# Side-chain replacements in a minibinder for a DUF1579 protein

The surface covered by the binder consisted of several β-strands and their adjoining loops on a DUF1579 domain-containing protein from Sphingosinicellaceae. The 63-residue minibinder faced this surface with two helices and nearby loops. All structures and outcomes described here were computed, and none was measured.

Target sequence: MMRTLMAVVAAVALAGPVAAQTPQRDLAAQAAAMHKIDGLKGRWLGQGVRLNLDGTSYNFTQTMINEPHANGLLLTLEGKSLRQGPAEAFQPGSGSFAVISFDDKTGEYLLRSFGFGEMVPAKAELIAPSTFRWTAAAGPAMLRFTIDLSKPGVWNEVGERSGDGGKTWQATNKLVAYRVEER

Starting binder sequence: MSDERVELVLKPKEPSEDAEELVRMMREFAESKAGASVREKESMLRVVAKSWGVELDIEFKPL

Predicted starting complex, target first:
Amino acid sequence: MMRTLMAVVAAVALAGPVAAQTPQRDLAAQAAAMHKIDGLKGRWLGQGVRLNLDGTSYNFTQTMINEPHANGLLLTLEGKSLRQGPAEAFQPGSGSFAVISFDDKTGEYLLRSFGFGEMVPAKAELIAPSTFRWTAAAGPAMLRFTIDLSKPGVWNEVGERSGDGGKTWQATNKLVAYRVEER
Amino acid sequence: MSDERVELVLKPKEPSEDAEELVRMMREFAESKAGASVREKESMLRVVAKSWGVELDIEFKPL
């Protein structure tokens, strides 16, 4: 116990000069990267179609509330959706929550999606100046979502699934949403 | 001055915090200059109202 405590103290003393040389987080780079995806911000009202693997489909509607936090270093995304149907009474929408950040050491956007009691990590990227994509594992499959924001105030999304490690992709959802008002 | 005038009645069939937030978003969307045309706005509002159980009466009027 005494040798362990002395080793910890000695490591802390030596860490001082190492801390001065340790790469620090580049918060300006993080903020600049998050500014590039400002098009995701705002409140959105949309409708889409979900395409099941068995060839059936259903329509849905969705609200999204996407807000900056931590002085623009984080973006939160909150989605609520309901299946579209004339016979359905109002029901609470399914909820999803995600956080986007930028890792200045790897140069990657990271998305953490929370729902159904789980966190699902995803890597994300701008594949064009106004087109954002994230990719996540779904068991043995891959899911990816591509958001085209090139038309101002319009959110065009395609969700896709790959069962062959990303060699081919099959559409699983399409969504068109409109920004309701910018604050 | 807005580019168009909208007359809008929105009433959720079952009140809730989610329903009130949705109604606020629907009203803002109807009144906004979003990337949607008048026809696209009306179509979206009608399908959202059906999905979420919101009574909707809407009319867009020229200025």
């Amino acid at each position: 116990m005494m040798r362990t405590l002395m080793a910890v103290v000695a490591a802390v003393a030596l860490a001082g000069p190492v801390a001065a040389q340790t790469p620090q987080r580049d918060l300006a780079a993080q903020a600049a990267a998050m500014h590039k995806i400002d098009g995701l911000k705002g409140r959105w009202l949309g409708q889409g179609v979900r395409l099941n693997l068995d060839g059936t489909s259903y329509n849905f509607t969705q609200t999204m509330i996407n807000e900056p936090h931590a002085n623009g270093l984080l973006l939160t995304l909150e989605g609520k959706s309901l299946r579209q149907g004339p016979a359905e009474a109002f029901q609470p929408g399914s909820g999803s929550f995600a956080v986007i950040s930028f890792d200045d050491k790897t140069g990657e956007y990271l998305l953490r999606s929370f729902g159904f009691g789980e966190m699902v990590p995803a890597k994300a990227e701008l594949i064009a100046p106004s087109t954002f994509r994230w990719t996540a594992a779904a068991g043995p499959a891959m899911l990816r979502f591509t958001i085209d924001l090139s038309k101002p105030g319009v959110w065009n999304e395609v969700g896709e699934r790959s069962g062959d490690g990303g060699k081919t992709w099959q559409a699983t959802n399409k969504l068109v949403a409109y920004r309701v008002e910018e604050r | 001055m807005s580019d168009e005038r909208v007359e809008l009645v929105l009433k959720p069939k079952e009140p809730s915090e989610d329903a009130e937030e949705l109604v606020r978003m629907m009203r803002e969307f109807a009144e906004s200059k979003a990337g949607a045309s008048v026809r696209e706005k009306e179509s979206m509002l009608r399908v959202v109202a059906k999905s979420w159980g919101v009574e909707l009466d809407i009319e867009f009027k020229p200025l």

Each mutant carried one replacement and was compared with the current lead, initially the starting design. Replacements always refer to binder residues.

## Helix 1 and the following loop

The M25->L substitution, in helix 1, was predicted to reduce affinity for the target sharply. Methionine had lain against target R43, T63 and I65, whereas the mutant could not be placed reliably on the target. Leucine is also hydrophobic, but its shorter, branched side chain may have fitted this site poorly.

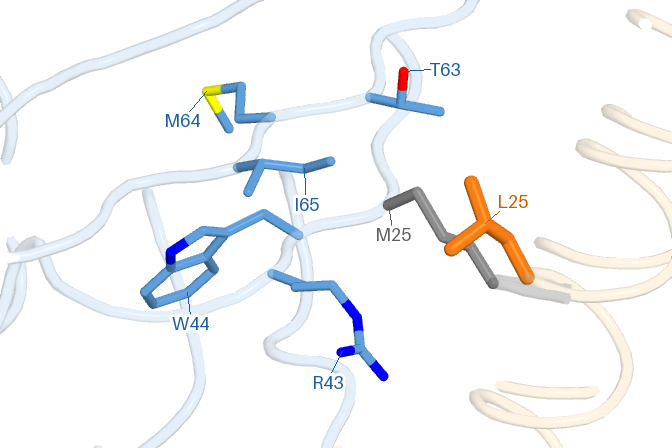
M25->L beside target R43, T63 and I65, with the old side chain gray, the new one orange and target residues blue. These views use one predicted model apiece and draw its polar contacts as dashes; the text counts only contacts that most of the models share.

When G35->V was introduced in the loop after helix 1, the modelled complex was much weaker. Glycine had only grazed target K151 through V154 and Y178, yet valine left the binding mode uncertain. The loop may have needed a backbone conformation, or a close approach, that a branched residue could not provide.

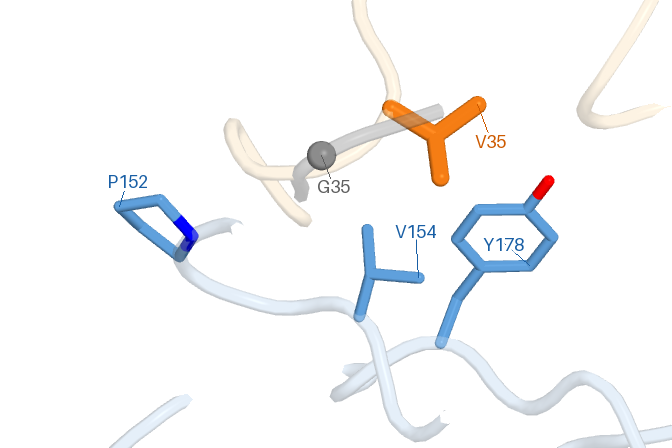
G35->V overlaid on the earlier design's pose, near target P152, V154 and Y178.

Scoring M26->E, in helix 1, suggested far poorer binding. Methionine had made only marginal contact with target L45, and no dependable complex emerged with glutamate. So small a contact hardly explained the loss, although a charge in hydrophobic surroundings might have disturbed the binder's own packing.

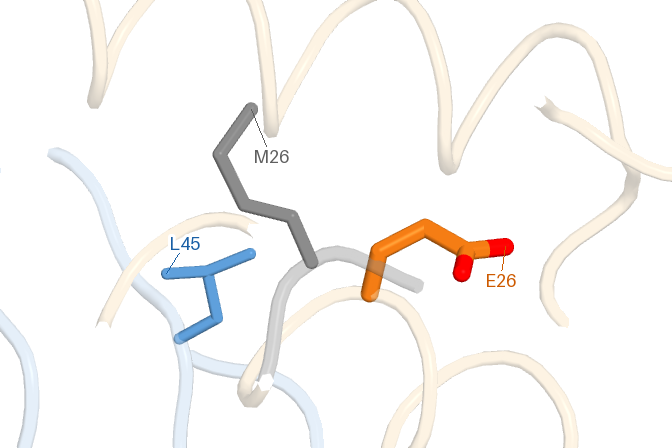
M26->E overlaid on the earlier design's pose, near target L45.

## Helix 2 and the connecting loop

The M44->L substitution, in helix 2, enhanced predicted affinity, and this mutant became the current lead. Both side chains rested on target L45, G46, Q47 and Y178, so the less flexible leucine perhaps filled the same site more neatly. Elsewhere, binder E21 gained a salt bridge with target R43, and binder A34 settled against target Y178. Binder V47 lost contact with target Q47, and binder S51 lost its hydrogen bond to target T61.

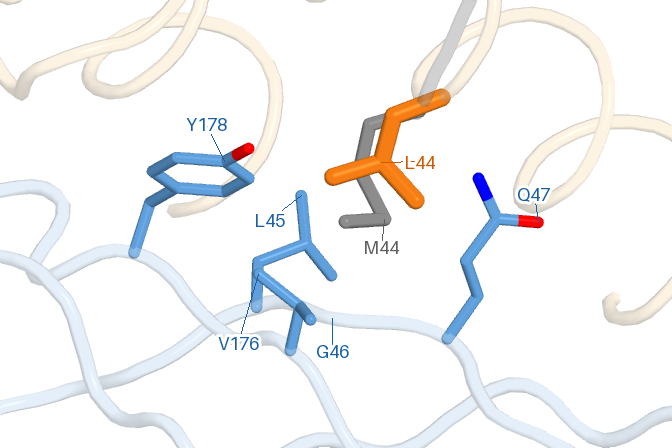
M44->L with target L45, G46, Q47, V176 and Y178.

With S32->R in the loop after helix 1, the computed complex was weaker. Serine had merely brushed target R179, V180 and E182. Arginine packed against R179 and E182 and hydrogen-bonded to the backbone of R179 and E181, but brought its positive charge close to that of R179. Binder K33 and A34 also lost their target contacts. Repulsion and these losses plausibly outweighed the gains, which included a restored hydrogen bond from binder S51 to target T61.

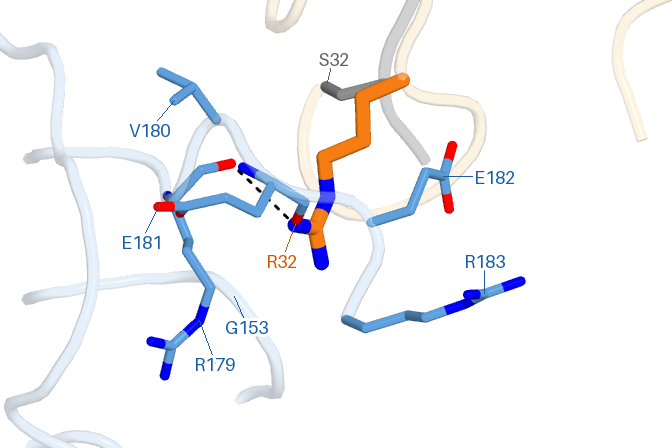
S32->R with target G153 and the stretch from R179 to R183.

Scoring K50->L, in helix 2, suggested better binding, and it joined L44 in the current lead. Lysine had made no persistent target contact. Leucine packed against target G85 and P86, and its backbone hydrogen-bonded to that of A87. Binder K13 also engaged this target loop, bonding to the A87 backbone and resting on E88 and A89, while binder S51 ceased packing against target T61. A nonpolar side chain probably suited the exposed proline ring and helped hold the loop against the binder.

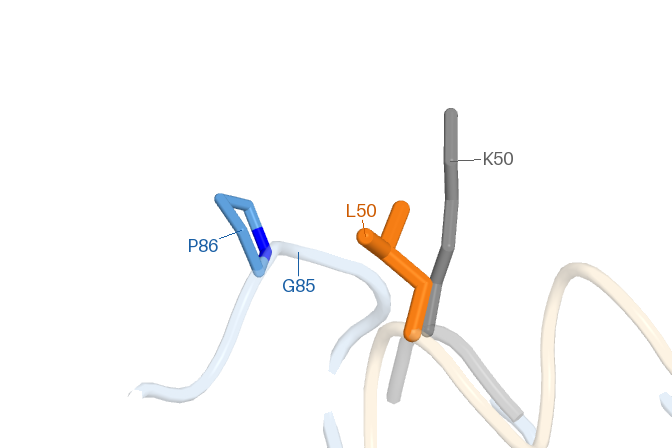
K50->L beside target G85 and P86.

The W52->M substitution, also in helix 2, greatly reduced predicted affinity. Tryptophan had hydrogen-bonded to target T61, packed against T63, K80, S81, L82, P92 and G93, and shared a backbone hydrogen bond with Q91. The mutant had no well-defined position on the target. Methionine offers neither the broad indole surface nor its hydrogen-bond donor, and either loss could have mattered.

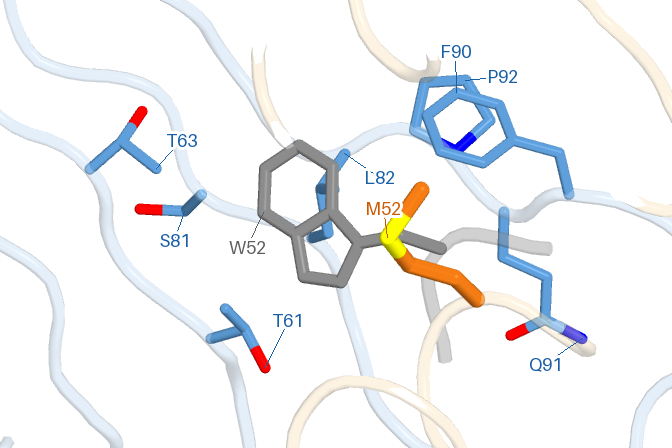
W52->M among target T61, T63, S81, L82 and F90 to P92.

## Around target F90 and Y178

When A19->Q was introduced in helix 1, the predicted complex was weaker. Alanine had sat against target F90, but glutamine kept no stable target contact, and binder K13 let go of target A87, E88 and A89. A small methyl group apparently suited the aromatic ring better than a longer polar side chain.

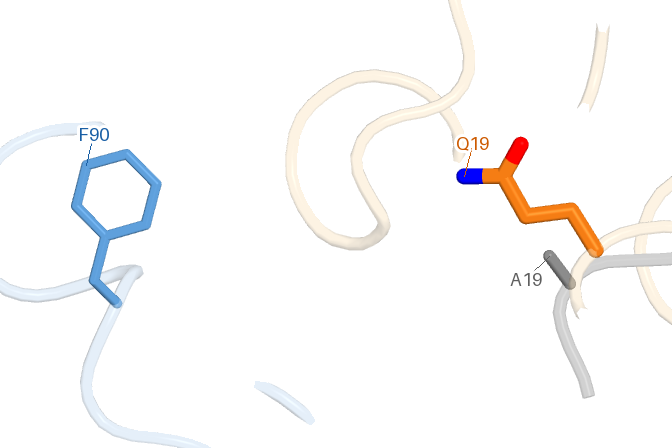
A19->Q beside target F90.

Scoring D18->E, in helix 1, suggested essentially unchanged binding, and the current lead kept aspartate. Both acids formed a salt bridge with target K80 and lay against F90, although binder M25 lost contact with target I65 in the mutant. The flexible lysine could presumably pair with a carboxylate at either length.

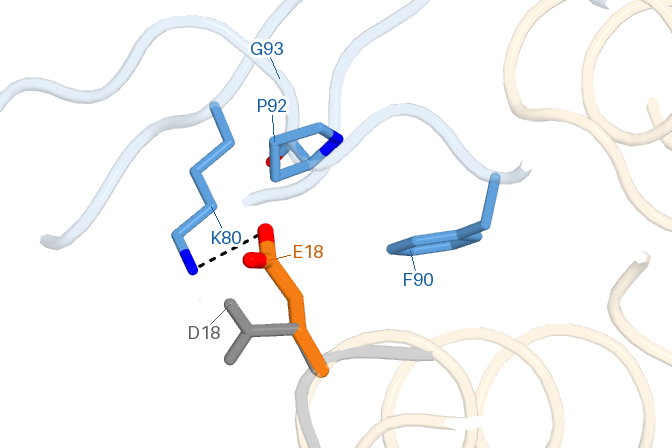
D18->E with target K80, F90, P92 and G93.

The A36->L substitution, in the loop between the helices, was predicted to lower affinity substantially. Leucine touched target Y178 just as alanine had. Binder S51 regained packing against target T61, but binder K13 lost its hold on target A87 through A89. The local contact did not account for the result, though the added bulk may have shifted the binder.

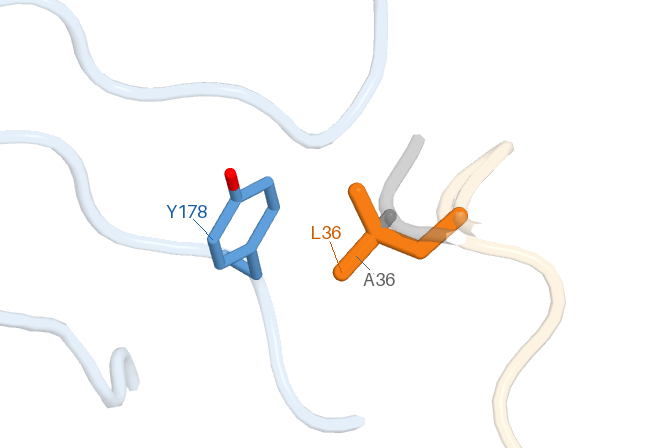
A36->L beside target Y178.

## The helix 1 face and neighbouring loops

When M25->A was introduced in helix 1, the modelled complex was far weaker. The methionine contacts with target R43, T63 and I65 gave way to an uncertain binding mode. Because leucine had fared similarly, the position seemed to require the reach and flexibility of methionine as well as nonpolar character.

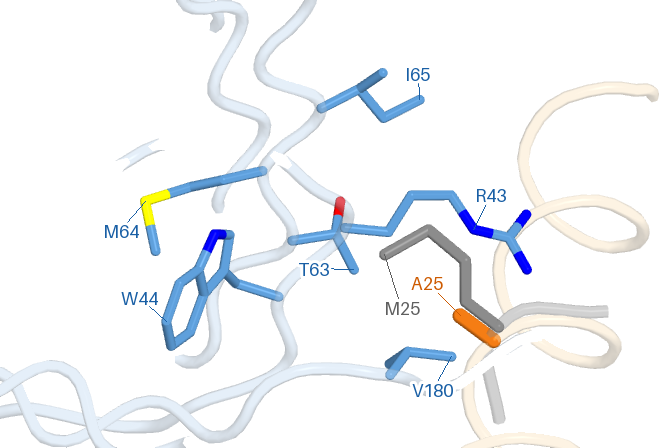
M25->A with target R43, W44, T63, M64, I65 and V180.

Scoring A34->L, in the loop between the helices, suggested much poorer binding. Alanine had nestled against target Y178, whereas leucine found no lasting partner, and the contacts of binder K13 with target A87 through A89 disappeared. As at binder positions 35 and 36, there appeared to be little room for a larger side chain.

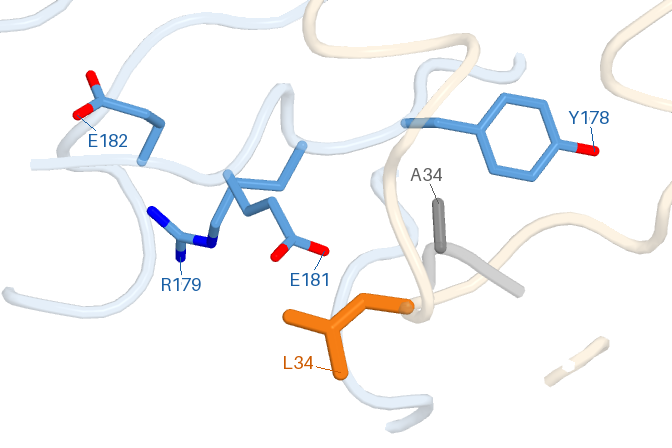
A34->L near target Y178, R179, E181 and E182.

The E21->L substitution, in helix 1, was approximately neutral with respect to predicted affinity and was not carried forward. Both residues packed against target I65. The salt bridge to target R43 seen earlier was no longer a steady feature of the current lead, which may explain why the charge was dispensable.

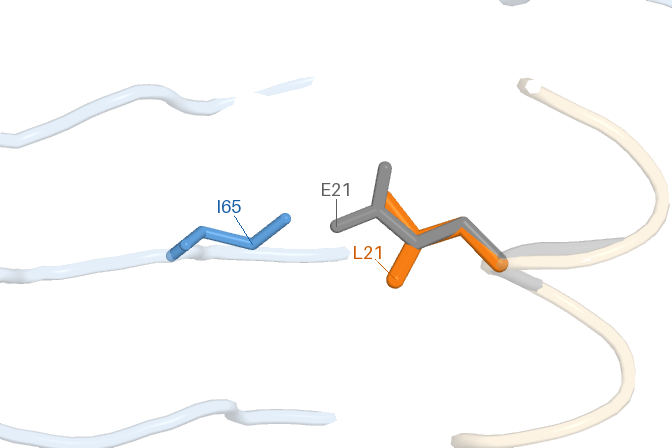
E21->L beside target I65.

## Helix contacts with the target's strands and loops

With L50->P in helix 2, the computed complex was much weaker. Leucine's packing against target G85 and P86 and its backbone bond to A87 were lost, as were the contacts of binder K13 with that loop. Proline lacks a backbone amide hydrogen and tends to distort helices, so it probably disturbed the geometry that presented this position to the target.

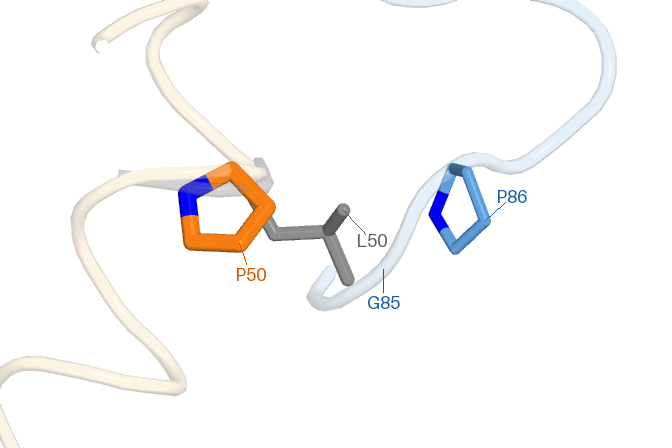
L50->P beside target G85 and P86.

Scoring F29->H, in helix 1, suggested far poorer binding. Phenylalanine had occupied a hydrophobic patch formed by target L45, Y178 and V180, and the histidine mutant yielded no trustworthy complex. Although aromatic, histidine is smaller and more polar, and was probably costly to bury there.

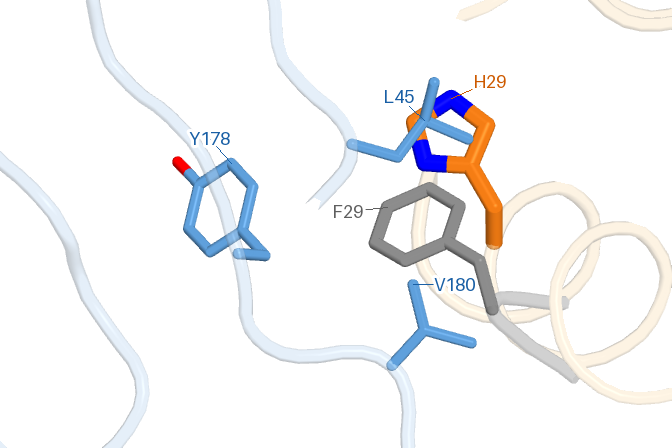
F29->H among target L45, Y178 and V180.

The S51->Q substitution, in helix 2, markedly reduced predicted affinity. In the current lead, serine hydrogen-bonded to the backbone of target G85. Glutamine instead packed against target T61 and bonded to both its side chain and backbone, while binder K13 lost target A87 through A89. The new bonds apparently did not compensate for releasing the target loop.

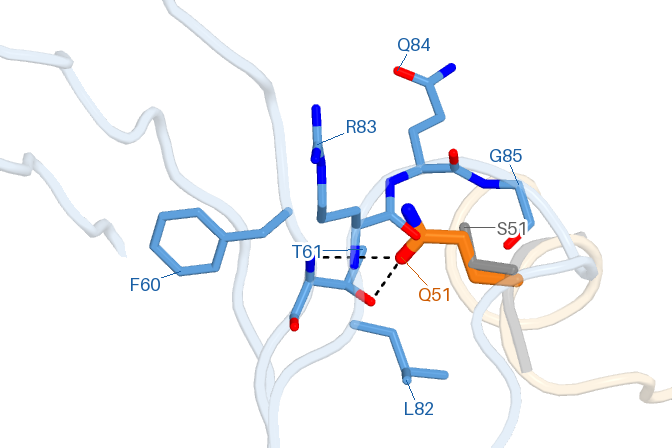
S51->Q with target F60, T61 and L82 to G85.

When D18->W was introduced in helix 1, the predicted complex was far weaker. Aspartate had paired with target K80 and touched F90, whereas the mutant could not be positioned with confidence. Since glutamate was tolerated, the likely causes were loss of the negative charge, the bulk of the indole, or both.

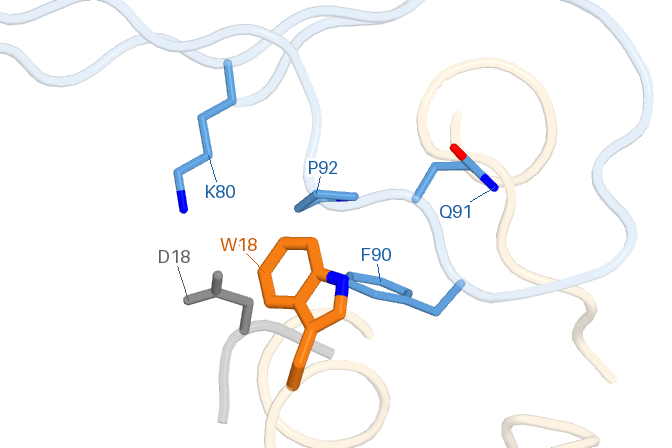
D18->W overlaid on the earlier design's pose, near target K80, F90, Q91 and P92.

Scoring S16->Y, in the loop before helix 1, suggested poorer binding. Serine had lightly touched target F90. Tyrosine formed no steady contact with that ring or any other target residue, and binder K13 again lost target A87 through A89. The larger side chain may have unsettled the loop carrying K13.

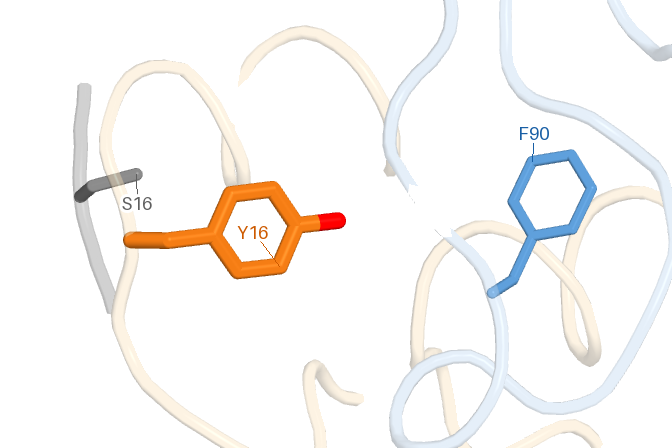
S16->Y near target F90.

## The complete interface

The best design carried M44->L and K50->L. It was predicted to bind far better than the starting design, and its interface was modelled with confidence.

Final binder sequence: MSDERVELVLKPKEPSEDAEELVRMMREFAESKAGASVREKESLLRVVALSWGVELDIEFKPL

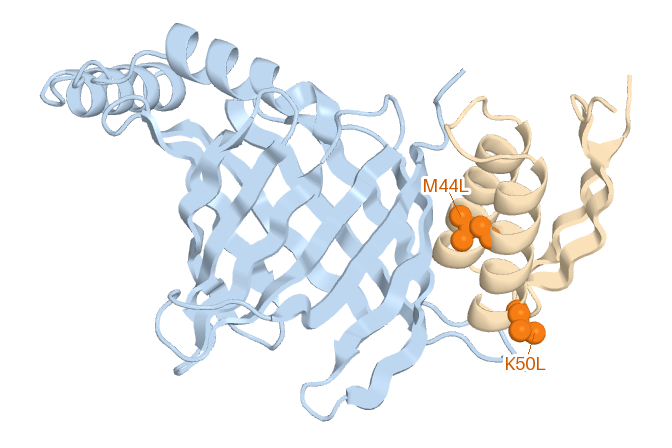
The whole final complex, with the target pale blue, the binder pale orange and side chains that differ from the start shown as orange spheres.

The predictions favored a hydrophobic centre with closely matched side chains. Binder M25 spanned target R43, T63 and I65, while binder F29 and L44 covered target L45 and Y178. Binder W52 supplied a broad ring and a hydrogen bond near target T61 and L82. An acid of either length at binder position 18 suited target K80, whereas position 21 accepted glutamate or leucine.

At the edge, the models favored engaging the target loop from G85 to F90 through binder L50, S51, K13 and A19. Loss of the K13 contacts accompanied many poorer mutants, although K13 itself was never replaced to test its contribution. Small residues were preferred at binder positions 16, 19, 34 to 36 and 51. The predictions argued against shortening M25 or W52, added polarity at positions 26 and 29, proline at position 50, and a positive charge beside target R179.